# Mutating a nanobody against a bacterial nucleotidyltransferase domain-containing protein

Target, a bacterial nucleotidyltransferase domain-containing protein: MVEPNPKYLDEVRSILFNSLPKHSVRIYLFGSWARGKAQRISDIDVGIWPLQALPPAQLSRLREQFEESHIPYPVEIVDLSTVSPEFRERVLKEGILWNDFENASPSPKKL

Starting nanobody, numbered sequentially along its chain: QVQLVESGGGLVQAGGSLRLSCAASGRTDSILIMGWFRQAPGKEREFVAAIQVGGGITYYADSVKGRFTISRDNAKNTVYLQMNSLKPEDTAVYYCAAEVLESDGGLGFLAVYWGQGTQVTVSS

In silico complex, binder last:
Amino acid sequence: MVEPNPKYLDEVRSILFNSLPKHSVRIYLFGSWARGKAQRISDIDVGIWPLQALPPAQLSRLREQFEESHIPYPVEIVDLSTVSPEFRERVLKEGILWNDFENASPSPKKL
Amino acid sequence: QVQLVESGGGLVQAGGSLRLSCAASGRTDSILIMGWFRQAPGKEREFVAAIQVGGGITYYADSVKGRFTISRDNAKNTVYLQMNSLKPEDTAVYYCAAEVLESDGGLGFLAVYWGQGTQVTVSS
Repeated sequence: MVEPNPKYLDEVRSILFNSLPKHSVRIYLFGSWARGKAQRISDIDVGIWPLQALPPAQLSRLREQFEESHIPYPVEIVDLSTVSPEFRERVLKEGILWNDFENASPSPKKL
Repeated sequence: QVQLVESGGGLVQAGGSLRLSCAASGRTDSILIMGWFRQAPGKEREFVAAIQVGGGITYYADSVKGRFTISRDNAKNTVYLQMNSLKPEDTAVYYCAAEVLESDGGLGFLAVYWGQGTQVTVSS
């Protein structure tokens, strides 16, 4: 059996940032992998919050990329704009943010 | 609305220490993450450290890892940045930042609030 190996998280992260417009999304790892409790059958749960509208079918193409990859775990891509507010808030508060902070807030904004 | 007030900046000799504080007030129950950025004269604002409210997960820029520690007091909605082994290149205005989930009557959106900054000067 393959033990959960953090190198697969690096591969998932790499695919995500090569495929998504990094300035237009926030990407979170959540679920058992984020809590350090992943098991051999655990899905890798990834939450994506679009800050801007994504091109049509972009998430479907991304899911297909993971299906065609050599990553030995199912990668579950969750569009956080389509889930309940409670679930989204939990992911945002407890999940591991994968974006760089410079990219997430490149300049101060006057409000 | 969230307001952030920094304190603890000042002048310190290289090798010394400072502790910055950032107190949050207002609608603080929707804060997701708090952290510190800094800006030296003529440079872009850069990330220093952050802490997630929900799980306490911490993040550090490589340039400060091992020297700076971010922590949070949940009861006071206050984050601290303990800065040890300070170097002249740490000289900057340090800004507290908070990312907040704001309601818009629908899905919500992410907003970032900034403090006014506190000067840290490290002399050689």

All structures and binding outcomes here are computed predictions, not laboratory measurements.

## Trial 1: F109Y and V112Y

What do two new tyrosines in the binder's CDR3 do?

Prediction: Predicted binding is stronger, and this design becomes the parent, the basis for further mutation. Binder V112 only grazes target S105, whereas Y112 hydrogen-bonds to target R26 and rests against target P108. Binder F109 has no steady partner, and Y109 just brushes target K110. Binder L107 loses a backbone hydrogen bond to target R88. The new R26 bond may explain the gain, but neither mutation is tested alone.

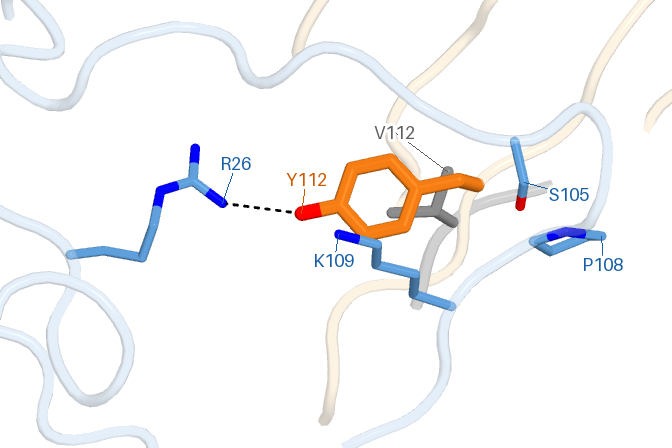
V112Y near target R26, S105 and P108, with the old side chain gray, the new one orange and target residues blue. Each close-up shows one of several predicted models, with close polar atoms joined by dashes; the text goes by what most predictions agree on, which may be fewer bonds.

## Trial 2: Q52E and Y112V

What if CDR2's Q52 becomes glutamate while binder Y112 reverts to valine?

Prediction: The pair ranks far lower, and the parent stays. Binder Q52 hydrogen-bonds to the backbone of target L92, K93 and G95, and binder Y112 to target R26. The variant cannot be placed reliably. Glutamate cannot donate hydrogen bonds to backbone carbonyls, a plausible cause, though the reversion may contribute.

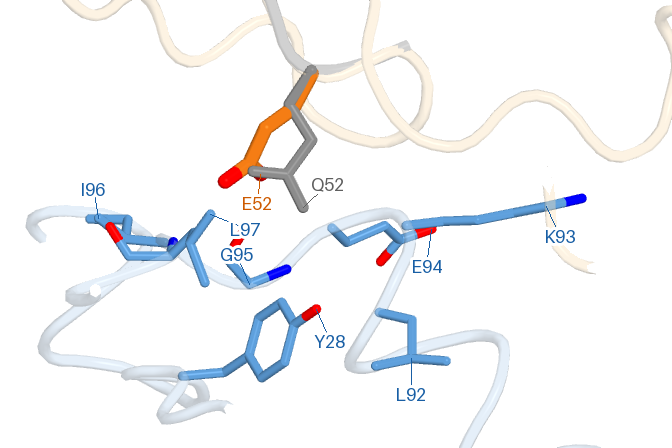
Q52E laid onto the parent's pose, beside target L92, K93 and G95.

## Trial 3: E99K

How does reversing a charge in CDR3 affect the design?

Prediction: It is expected to hurt badly and is dropped. Binder E99 forms a salt bridge with R26 on a target strand, and with lysine no dependable binding arrangement emerges. Attraction probably gives way to repulsion between positive charges.

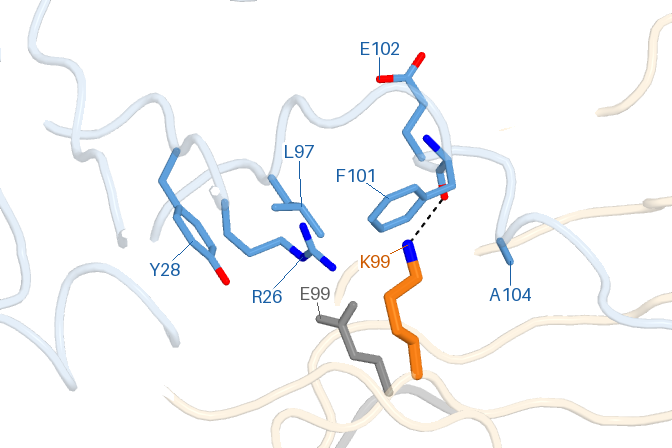
E99K with target R26, Y28 and F101.

## Trial 4: L110W

What happens when CDR3's L110 grows into tryptophan?

Prediction: Predicted affinity is lower, so leucine stays. Binder L110 lies against target R26 and W49. Tryptophan keeps both partners and adds target L51, so the contacts alone do not explain the decline.

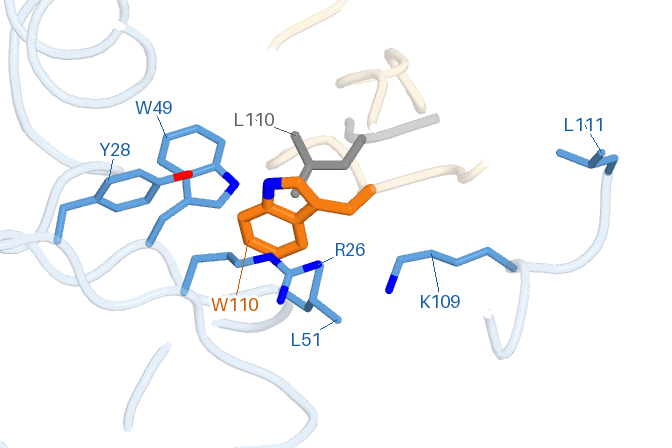
L110W among target R26, W49 and L51.

## Trial 5: A50M

How does methionine compare with alanine at position 50 in CDR2?

Prediction: Methionine is predicted to be very harmful and is not kept. Binder A50 sits against target F101, a loop residue also contacted by binder I33, F47 and Y59. The variant has no trustworthy placement, perhaps because the longer side chain takes space the target's ring needs.

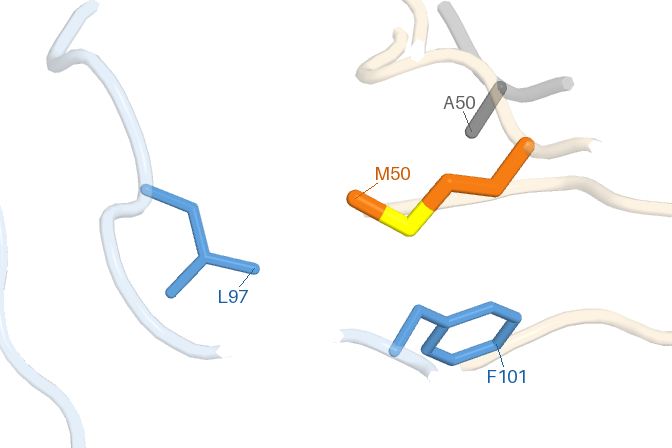
A50M beside target L97 and F101.

## Trial 6: L32D

What does aspartate do in place of CDR1's L32?

Prediction: The variant ranks lower and is set aside. Binder L32 leans on L92 and K93 in a target helix, while aspartate only skims target Y28. The binder shifts, gaining hydrogen bonds to target R88 and W49 but losing, among other contacts, that between its L110 and target W49. A short, charged side chain seems a poor match for leucine and the hydrocarbon stem of lysine.

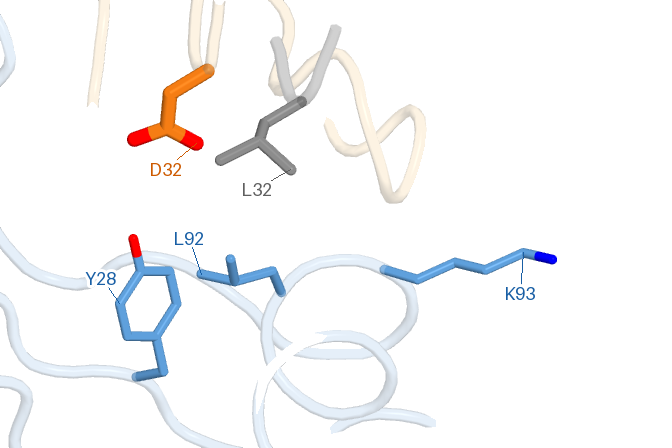
L32D with target Y28, L92 and K93.

## Trial 7: Y59V

What follows from shrinking CDR2's Y59 to valine?

Prediction: Predicted binding is much weaker, and tyrosine remains. Binder Y59 hydrogen-bonds to the backbone of target L97 and presses against target L97 and F101. The variant's position is uncertain, but valine has no hydroxyl and probably lacks the reach to replace the ring.

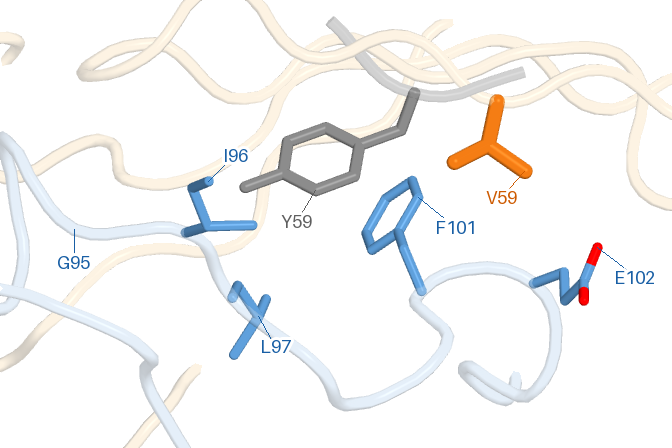
Y59V near target I96, L97 and F101.

## Trial 8: L32Q and L107M

What if leucines in CDR1 and CDR3 become glutamine and methionine?

Prediction: Predicted affinity falls sharply, and neither mutation is kept. In the parent, binder L32 contacts target L92 and K93, and binder L107 contacts target S81. The variant yields no reliable complex. A polar residue at position 32 may again be costly, but this trial cannot separate the mutations.

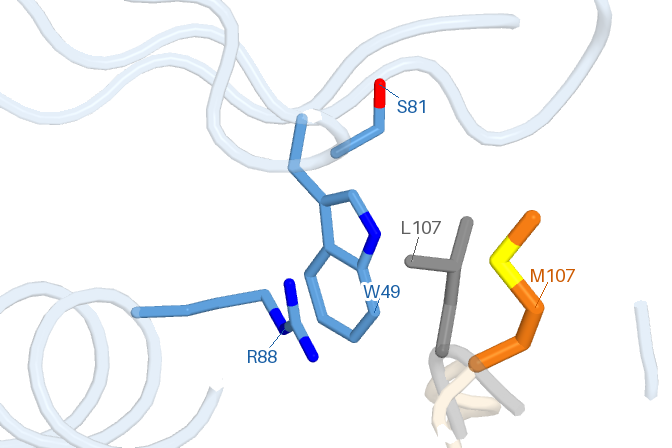
L107M laid onto the parent's pose, near target W49, S81 and R88.

## Trial 9: Q52I

How does a nonpolar side chain fare at binder position 52?

Prediction: Isoleucine ranks far lower, so glutamine stays. No convincing pose is found. Like glutamate, isoleucine cannot donate the hydrogen bonds that glutamine's amide offers the backbone of target L92, K93 and G95, suggesting that this position needs a donor.

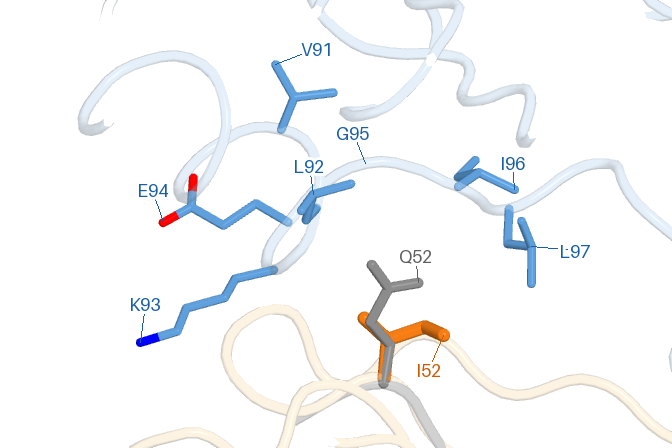
Q52I laid onto the parent's pose, beside target L92, K93 and G95.

## Trial 10: G108P

What does proline do in place of CDR3's G108?

Prediction: It is expected to help, and the variant becomes the parent. Glycine hardly reaches target W49, whereas proline settles against it, although binder L107 loses contact with target S81. Proline's ring probably suits the flat aromatic surface and may also stiffen the loop.

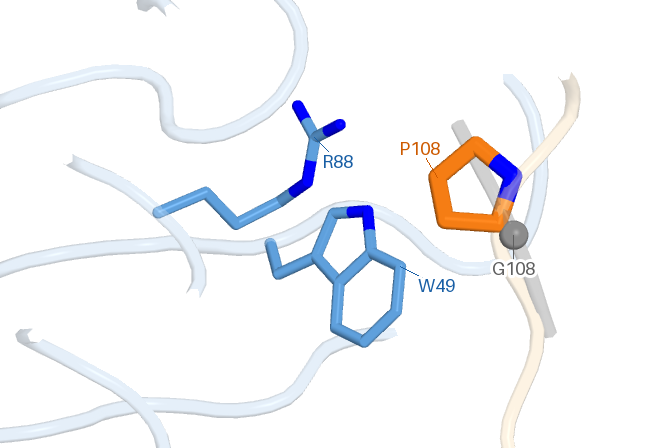
G108P with target W49 and R88.

## Trial 11: G55I

What happens when CDR2's G55 acquires a branched side chain?

Prediction: Predicted binding is much stronger, and I55 is carried forward. Glycine grazes target K93 and E94, while isoleucine nestles against target E94 and I96, where a helix gives way to a loop. Binder F47 gains a backbone hydrogen bond to target N103, binder P108 meets target R88, and binder Q52 trades a bond to the target backbone at L92 for one at L97. Covering more nonpolar surface likely helps, perhaps together with these adjustments.

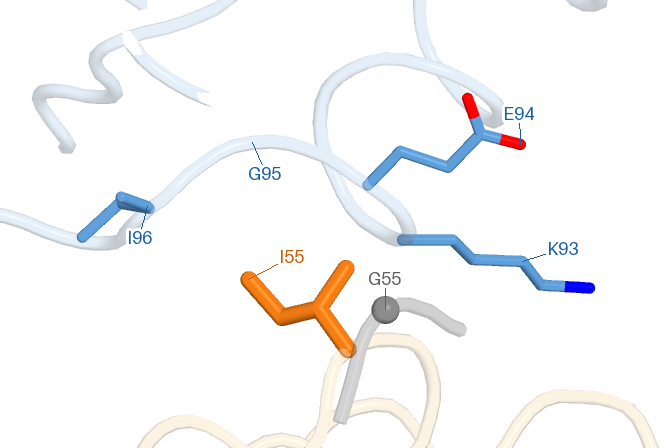
G55I beside target K93, E94 and I96.

## Trial 12: Y59I

How does isoleucine compare with the binder's Y59?

Prediction: It ranks lower, leaving the parent unchanged. Isoleucine still contacts target F101 but loses the hydrogen bond to target L97. The binder shifts, bringing its R45 and W114 against target P108 and breaking its F47 bond to target N103. Together with Y59V, this suggests that nonpolar contact cannot replace tyrosine's reach and hydroxyl.

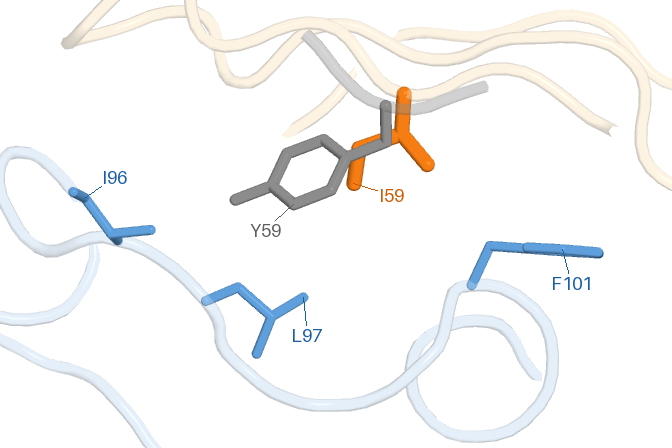
Y59I near target I96, L97 and F101.

## Trial 13: L110Q

What if binder L110 becomes polar?

Prediction: Glutamine is predicted to be very harmful and is discarded. It hydrogen-bonds to target Y28 but gives up leucine's contacts with target R26 and W49. Binder L101 and P108 also lose target W49, and L101 loses target E89. Leucine appears to hold a nonpolar cluster together, and since tryptophan also ranks lower, size or shape probably matters too.

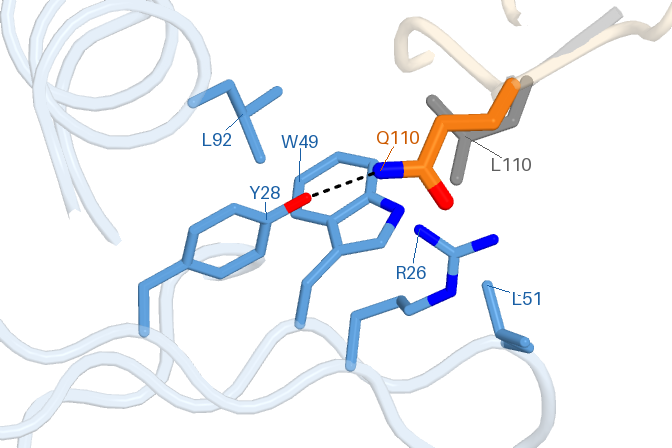
L110Q among target R26, Y28 and W49.

## Trial 14: L101G

What comes of removing the side chain of CDR3's L101?

Prediction: Predicted affinity is far lower, so leucine is retained. Binder L101 touches target W49, E89 and L92, while glycine has no lasting contact. Binder I55 also loses target I96. New hydrogen bonds to the backbone of target L92 and K93 apparently cannot make up for the missing nonpolar surface.

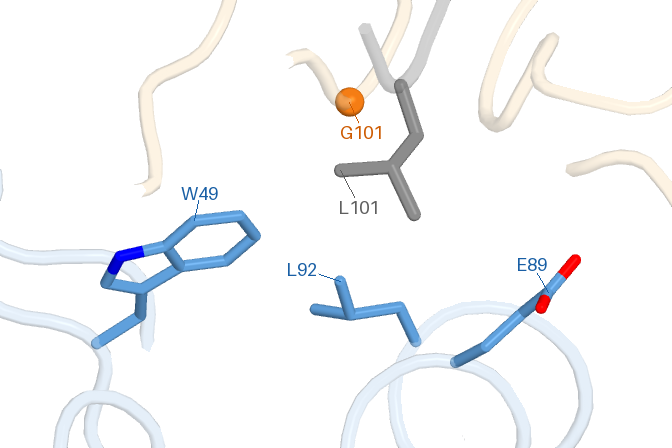
L101G with target W49, E89 and L92.

## Trial 15: Y112E

How does glutamate fare at binder position 112, near target R26?

Prediction: The mutation is expected to hurt and is not adopted. Tyrosine hydrogen-bonds to target R26 and, in this parent, lies against target P106. Glutamate bonds to target S107 instead, forming no salt bridge. The ring may supply both surface contact and the reach to R26.

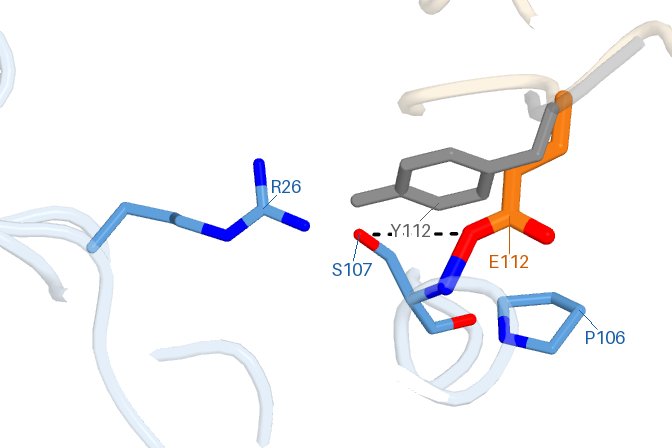
Y112E near target R26, P106 and S107.

## Trial 16: Y113W

What does a larger aromatic residue do at CDR3's Y113?

Prediction: Predicted binding is about the same, and the parent stays. Neither side chain contacts the target consistently, which probably explains the tolerance.

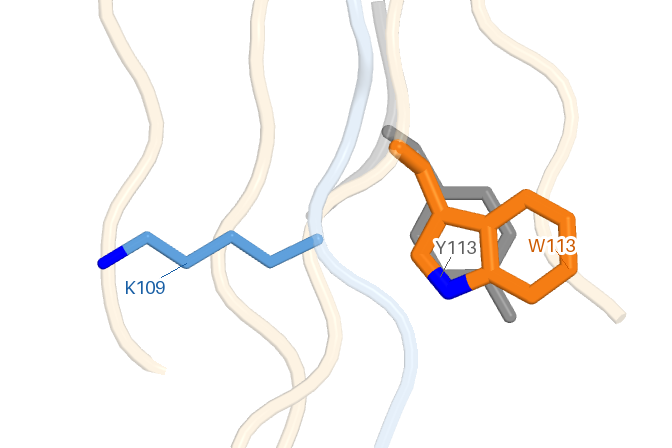
Y113W with target K109.

## The design with G55I, G108P, F109Y and V112Y

The best design comes from trial 11 and ranks far above the start in predicted binding.

Final sequence: QVQLVESGGGLVQAGGSLRLSCAASGRTDSILIMGWFRQAPGKEREFVAAIQVGIGITYYADSVKGRFTISRDNAKNTVYLQMNSLKPEDTAVYYCAAEVLESDGGLPYLAYYWGQGTQVTVSS

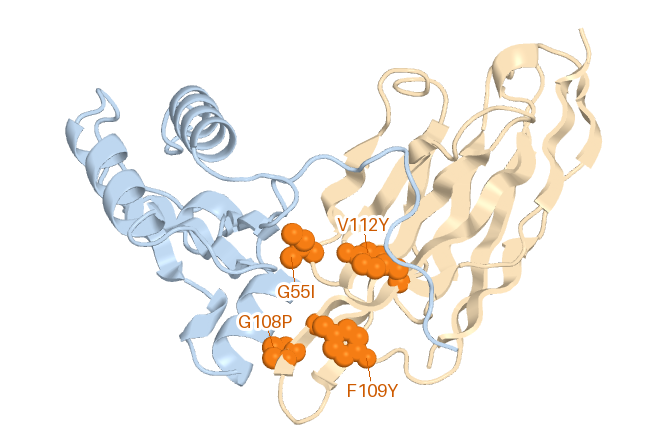
The final complex, with the target pale blue, the binder pale orange and side chains that differ from the start as orange spheres.

## What this target wants from a binder

Around target W49, the predictions favor a compact nonpolar cluster of binder L101, P108 and L110. At target R26, they favor a negative charge at binder position 99 and tyrosine at 112.

Along target L92 to L97, they favor hydrogen-bond donors to the backbone, binder Q52 and Y59, flanked by nonpolar binder L32 and I55. Beside target F101, they favor a small residue at binder position 50.

The changes to avoid in the binder, by these predictions, are a positive charge at 99, extra bulk at 50 or 110, polar residues at 32 or 110, and loss of the L101 side chain or the donors at 52 and 59. New contacts elsewhere do not reliably compensate.